Side-chain changes in a minibinder against a Bacteroidales nucleotidyl transferase domain

The starting design was an 83-residue helical minibinder that had no well-defined predicted position on its target, a polymerase nucleotidyl transferase domain-containing protein from Bacteroidales. Everything said here about binding, both structures and outcomes, comes from computed predictions rather than measurements.

Target sequence: MKQQIINKLRGFFSLQPIEKAWVFGSCSRGEETKDSDIDILVRFDSHARITLFKYAGMVEALSQLLHRKVDLVEEGQLKDFAVSSVDRDKILVYEREA

Starting design: MISREEFRRLYELVESRSDPASIAEAAAIAREGGVSPESFYRLLARELEDRLRRAELSPRERRRKQRLAVLLVRFYLAERRRQ

Predicted structure:
């Protein structure tokens, strides 16, 4: 995964009520193409009030920022059969400092 | 102004189809009933959120509804650009 994309993600997430964010899927394995979706796993701040409209707005903003389709998945919403592979492949790209 | 029953029917059309055509069709009907497209997309998103809170959905169903929300936001933002 390109460092430029990671830097953009960190800058974006620093402005959001997000505690941690990871990249998984093809991008985390170095298998992405220019057309690959960017799969992101997030943990929101425990006190954050994330409306569906705000969630959707973040997805759209990220897609525009990265010029790629972004799939934003909240921790705990992964399909059961995908959990172990995501845990193995995920790469931490953002963590809010205490 | 559209009735609660009319709104429910439009919501269900959009949720079941979850495609741009159904959203545009529902918005046109709502507009004829005196609800601007901008307001209508916000109302749809609110209804979707309320249903997500009341239901114990599988992760797959929740993600499907989240994707519909992204589509609704896209329509909303496009409508704001027109103004």
């Amino acid at each position: 995964m390109k460092q430029q994309i990671i830097n953009k993600l960190r800058g974006f997430f620093s402005l959001q009520p997000i505690e941690k964010a990871w990249v998984f899927g093809s991008c985390s394995r170095g298998e992405e193409t220019k057309d690959s979706d960017i799969d992101i796993l997030v943990r929101f701040d425990s006190h954050a009030r994330i409306t569906l409209f705000k969630y959707a707005g973040m997805v759209e903003a990220l897609s525009q920022l990265l010029h790629r389709k972004v799939d934003l998945v909240e921790e705990g919403q992964l399909k059961d059969f995908a959990v172990s592979s995501v845990d193995r492949d995920k790469i931490l790209v953002y963590e809010r400092e205490a | 102004m559209i009735s609660r029953e009319e709104f429910r029917r439009l919501y269900e059309l959009v949720e079941s189809r979850s495609d741009p055509a159904s959203i545009a069709e529902a918005a046109a009907i709502a507009r004829e009933g005196g609800v601007s497209p901008e307001s209508f997309y916000r109302l749809l998103a609110r209804e979707l959120e309320d249903r997500l809170r009341r239901a114990e959905l599988s992760p797959r169903e929740r993600r499907r509804k989240q994707r519909l929300a992204v589509l609704l936001v896209r329509f909303y933002l496009a409508e704001r650009r027109r103004q």

Each mutant carried one mutation in the binder and was compared with the parent sequence, meaning the best design found up to that point.

1. The L77K mutation, in the binder's fourth helix, was computed to be neutral. It exchanged a hydrophobic side chain for a flexible, positively charged one, but neither version settled into a reliable position on the target, so there were no contacts to compare. Leu77 was retained.

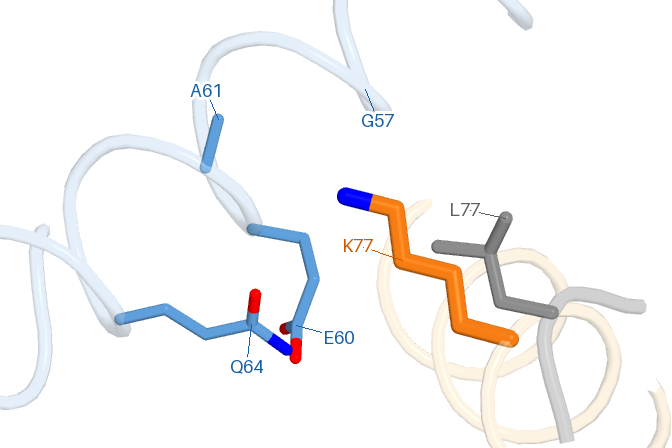
The L77K mutation near target Gly57, Glu60, Ala61 and Gln64, with the old side chain in gray, the new one in orange and target residues in blue. In every panel, a dashed line is a polar contact in that particular model; the text goes by what most predictions agree on, which may be fewer bonds.

2. The L48I mutant, altered in the third helix, was expected to be a weaker binder. Isoleucine branches closer to the backbone than leucine and generally suits a helix less well, which may have contributed. The placement of the binder remained uncertain, however, so no contact could explain the result. The parent sequence was kept.

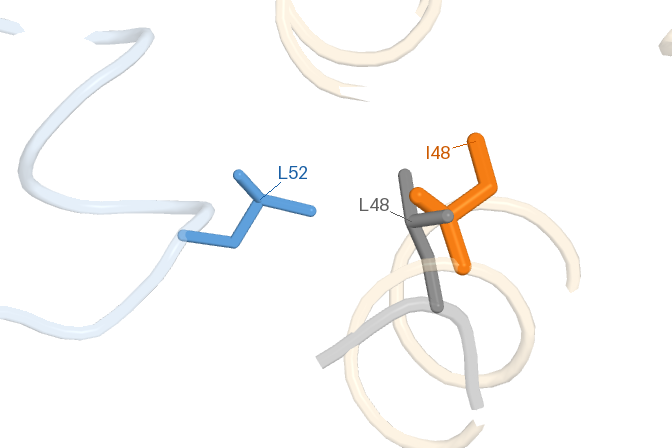
The L48I mutation, shown with target Leu52.

3. V73Y, in the fourth helix, was computed to be highly favorable. With valine the binder had lacked a convincing binding mode; with tyrosine it acquired one, in which the new ring lay against Phe53, Ala56 and Gly57 of a target helix. Alanine and glycine leave a shallow, open patch on a helix surface, and tyrosine was probably long and flat enough to cover it while also meeting the neighboring phenylalanine. This mutant became the parent sequence.

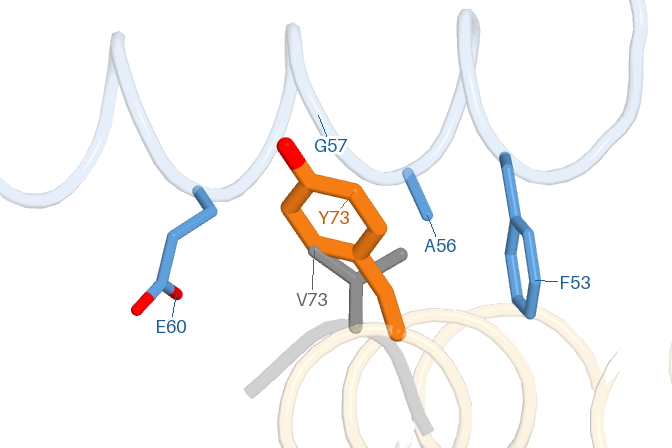
The V73Y mutation beside target Phe53, Ala56, Gly57 and Glu60.

4. Removing the hydroxyl from that ring with Y73F gave a mutant expected to bind more weakly. Binder Phe73 rested on the same target residues, Phe53, Ala56 and Gly57, so the contacts did not account for the difference. A polar tip may be useful at the edge of this patch, close to target Glu60, although no hydrogen bond was identified for the tyrosine. Tyr73 stayed.

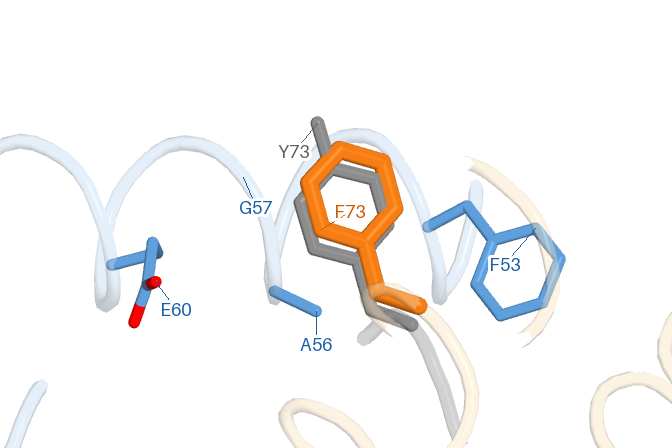
The Y73F mutation, with target Phe53, Ala56, Gly57 and Glu60.

5. In the third helix, E49M was computed to be favorable. Binder Glu49 had touched target Leu52 and formed a hydrogen bond to its backbone. Methionine gave up that bond but packed against both Ile50 and Leu52, hydrophobic neighbors that plausibly suited it better than they did a carboxylate. Elsewhere, binder Ala45 met target Leu52, binder Arg53 formed a salt bridge with target Glu74, and binder Leu57 made a backbone-to-backbone hydrogen bond with target Gln77, while binder Gln66 lost its hydrogen bond to target Asp71. The benefit may therefore have come partly from a wider reseating of the binder. Met49 joined Tyr73 in the parent sequence.

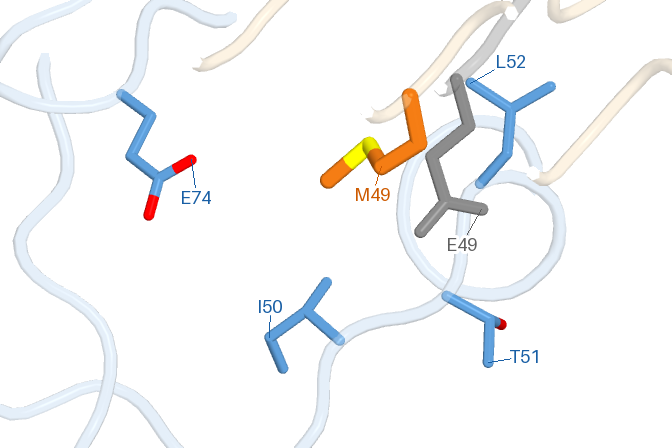
The E49M mutation among target Ile50, Thr51, Leu52 and Glu74.

6. The Y73W mutant was expected to be a much weaker binder. Tryptophan covered target Phe53, Ala56 and Gly57 as tyrosine had, and also reached Glu60. Farther along the interface, however, binder Leu57 lost its backbone bond with target Gln77, and binder Arg62 lost its hydrogen bonds to target Tyr55 and the backbone of target Leu72. The bulkier ring appeared to shift the binder, gaining local contact at the expense of distant polar bonds. It was not adopted.

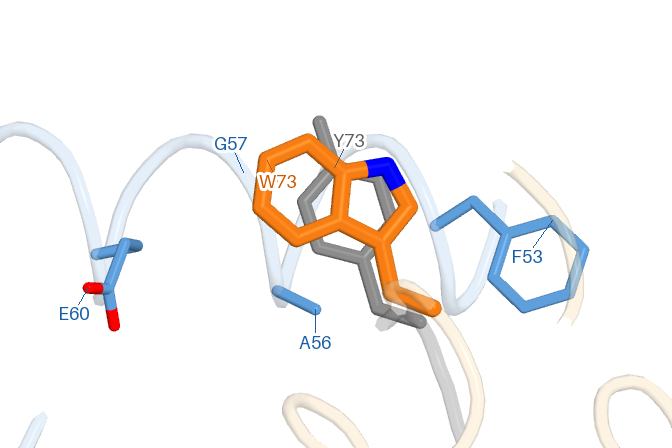
The Y73W mutation against target Phe53, Ala56, Gly57 and Glu60.

7. At the same position, Y73R made little difference to predicted binding. Arginine preserved the packing on target Phe53, Ala56 and Gly57, and added a hydrogen bond to the Phe53 backbone and a salt bridge with Glu60. An aromatic ring was thus not essential. Taken together, the variants suggested that this site preferred a long side chain with a polar end and less bulk than tryptophan. With no clear gain, the parent sequence kept tyrosine.

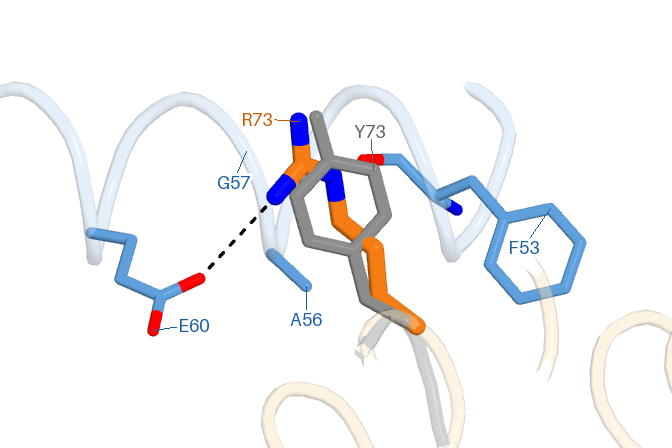
The Y73R mutation alongside target Phe53, Ala56, Gly57 and Glu60.

8. Q66R, in the fourth helix, was computed to be strongly unfavorable. Binder Gln66 had packed against target Val59 and hydrogen bonded to Tyr55 and to the backbone of target Val70 and Leu72. Arginine replaced these interactions with a salt bridge to Asp71 and packing against target Tyr55, Asp71 and Val73. Binder Ala69 gained contact with Tyr55, but binder Met49 left target Ile50, binder Glu56 left target Lys79, and the backbone bond between binder Leu57 and target Gln77 disappeared. Glutamine's compact amide can both donate and accept hydrogen bonds, and it probably fitted the edge of the target strand in a way the longer arginine could not. The mutation was discarded.

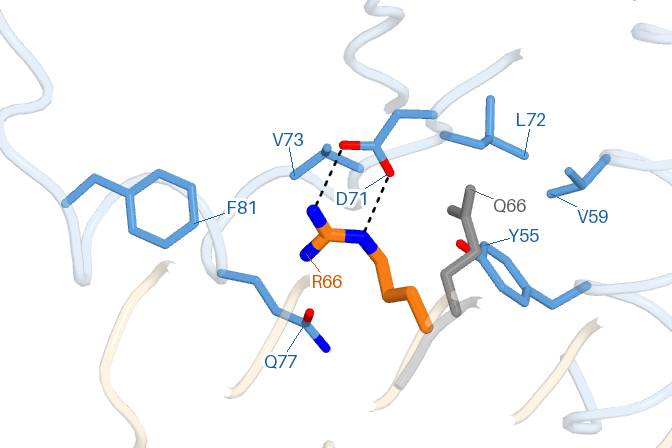
The Q66R mutation, with target Tyr55, Val59, Asp71, Leu72, Val73, Gln77 and Phe81.

9. The charge reversal E56R, in the loop between the third and fourth helices, was expected to produce a stronger binder. Binder Glu56 had rested on target Lys79, with its negative charge close to that of target Asp80. Arginine kept the Lys79 contact, extended the packing to Leu78 and formed a salt bridge with Asp80. Turning a repulsion into an attraction was the likely source of the gain, and Arg56 was carried forward with Met49 and Tyr73.

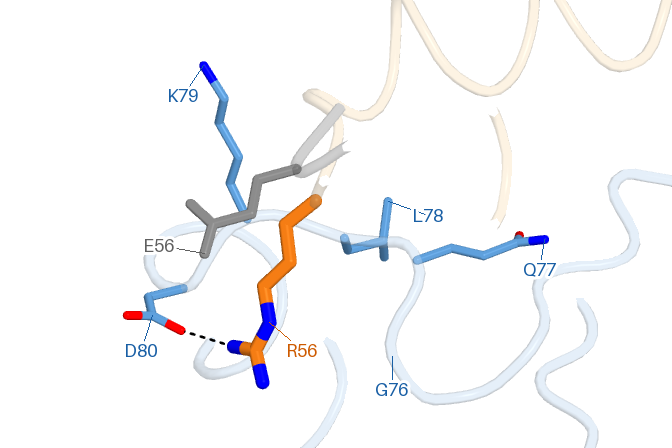
The E56R mutation next to the target segment from Gly76 to Asp80.

10. L72W, in the fourth helix, was computed to be unfavorable. Binder Leu72 had packed against target Phe53, whereas the larger tryptophan only grazed Phe53 and Leu52. New contacts of binder Met49 with target Thr51 and binder Ala69 with target Tyr55 did not compensate. The rigid indole seemed unable to turn its extra surface into close packing, and leucine remained in the parent sequence.

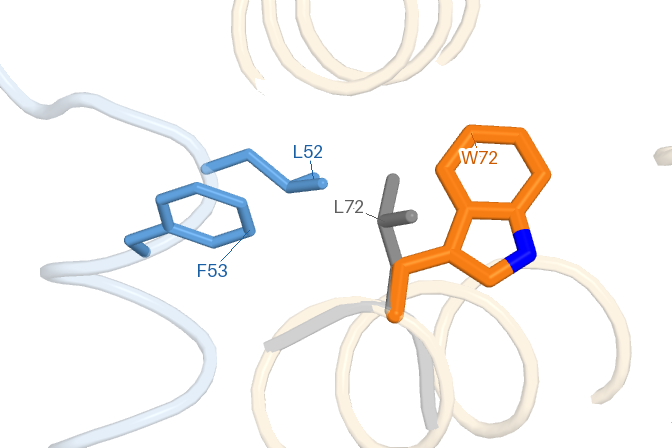
The L72W mutation near target Leu52 and Phe53.

11. The V70L mutant was expected to bind about as well as the parent sequence. In the fourth helix, binder Val70 lay against target Val59 and Glu60; leucine maintained both contacts and also reached Ala56. The site apparently accommodated either aliphatic side chain without rewarding the added size, so valine was kept.

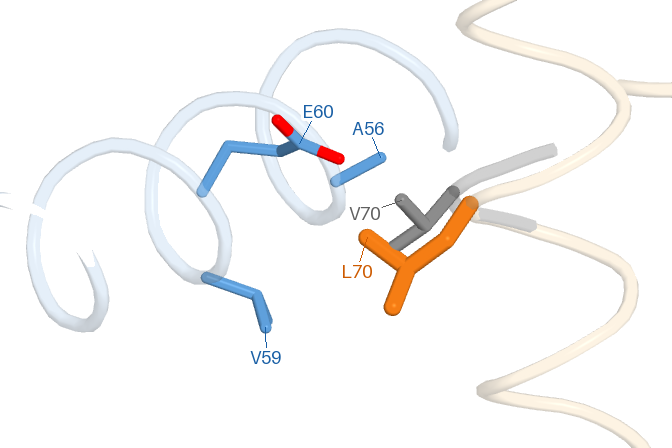
The V70L mutation facing target Ala56, Val59 and Glu60.

12. R62Q, near the start of the fourth helix, had essentially no computed effect on binding. Binder Arg62 had formed a salt bridge with target Asp71, hydrogen bonded to target Tyr55 and the Leu72 backbone, and packed against target Val73, Gln77 and Leu78. Glutamine kept all of these except the salt bridge and the Gln77 contact. Binder Met49, Arg56 and Ser58 gained contacts with target Thr51, Gln77 and Phe81, respectively, while binder Leu72 lost target Phe53. The positive charge therefore seemed dispensable, but the parent sequence was unchanged.

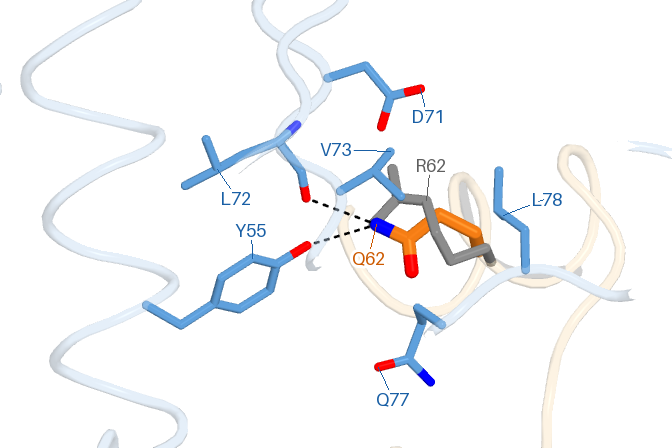
The R62Q mutation among target Tyr55, Asp71, Leu72, Val73, Gln77 and Leu78.

13. Placing proline in the third helix with R53P was computed to be very unfavorable. The salt bridge from binder Arg53 to target Glu74 was lost, and proline made no consistent contact of its own. Binder Met49 also lost target Ile50, although binder Arg56 gained target Gln77 and binder Val70 gained target Ala56. Because proline lacks the backbone NH that stabilizes a helix, the penalty could have reflected distortion, the missing charge pair, or both. Arg53 was retained.

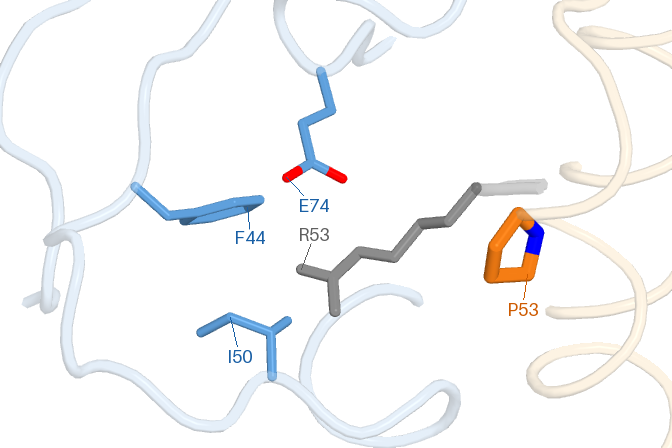
The R53P mutation, shown with target Phe44, Ile50 and Glu74.

14. The R62H mutant was expected to be neither a stronger nor a weaker binder. Like arginine, histidine bonded to the backbone of target Leu72 and packed against target Val73, Gln77 and Leu78. It lost the hydrogen bond to Tyr55 and the salt bridge, but hydrogen bonded to Asp71 and Gln77. Binder Met49 gained target Thr51, binder Ala69 gained target Tyr55, and binder Leu72 again left Phe53. All three residues tried here shared the backbone bond and the packing on Val73 and Leu78, suggesting that these mattered more than charge. Arginine stayed.

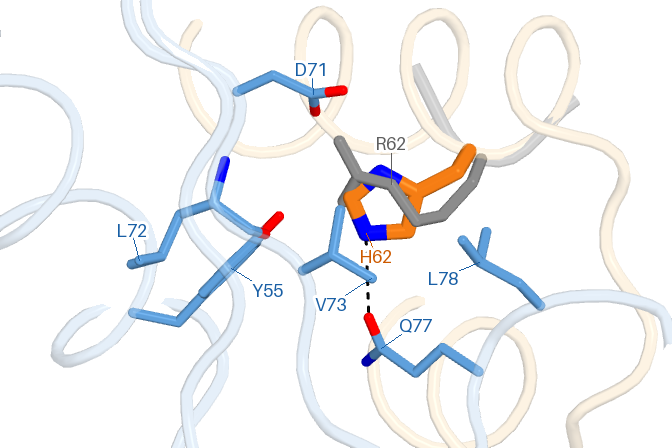
The R62H mutation, with target Tyr55, Asp71, Leu72, Val73, Gln77 and Leu78.

15. With Y41R, in the third helix, the design was expected to be a far weaker binder. Binder Tyr41 had only brushed target Phe53, yet the mutant no longer had a dependable placement on the target. So slight a contact did not explain the result; the ring may instead have supported the binder's own helical packing. The mutation was rejected.

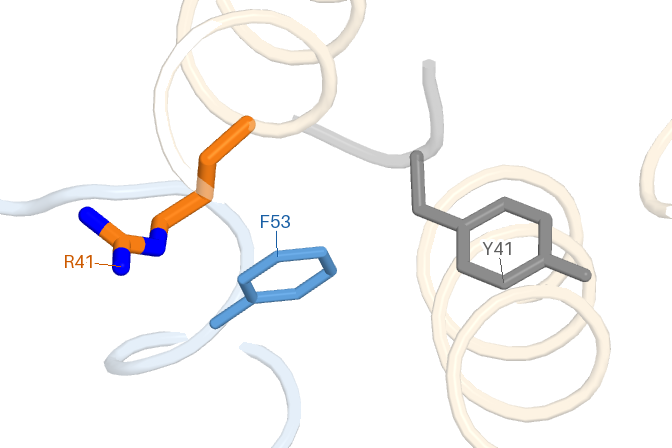
The Y41R mutant laid onto the earlier design's pose, with target Phe53.

16. The conservative mutation R80K, late in the fourth helix, was computed to be neutral. Neither side chain made lasting contact with the target, consistent with a position outside the interface. Binder Tyr73 lost a contact with target Glu60 that it had by then acquired, at no evident cost. The parent sequence was kept.

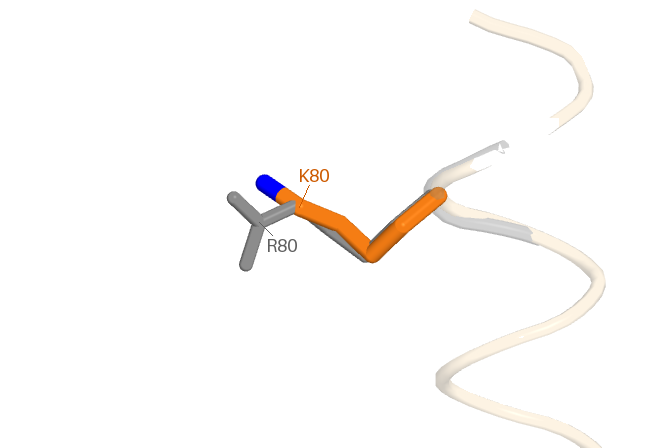
The R80K mutation, with no target residue close enough to be drawn.

The best design overall combined V73Y, E49M and E56R. It had a confidently modelled interface and was expected to be a much stronger binder than the starting design.

Final design: MISREEFRRLYELVESRSDPASIAEAAAIAREGGVSPESFYRLLARELMDRLRRARLSPRERRRKQRLAVLLYRFYLAERRRQ

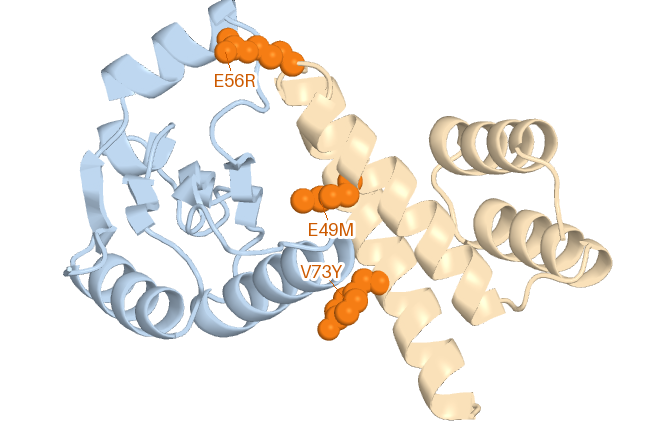
The whole final complex, with the target in pale blue, the binder in pale orange and the side chains that differ from the start as orange spheres.

On the target's hydrophobic patch, the predictions favored tyrosine or arginine at binder position 73 over target Phe53, Ala56 and Gly57, methionine at 49 against Ile50 and Leu52, leucine at 48 and 72, and valine or leucine at 70. Along the target strand, they favored glutamine at binder position 66 and a polar residue at 62 able to bond to the backbone of target Leu72, with arginine, glutamine and histidine all serving. Arginines at binder positions 53 and 56 complemented target Glu74 and Asp80, while the backbone of binder Leu57 paired with target Gln77 and Lys79. The predictions argued against tryptophan at 72 or 73, phenylalanine or valine at 73, glutamate at 49 or 56, proline at 53, and arginine in place of Gln66 or Tyr41. Above all, they disfavored gaining a local contact at the cost of the hydrogen bonds to the target backbone.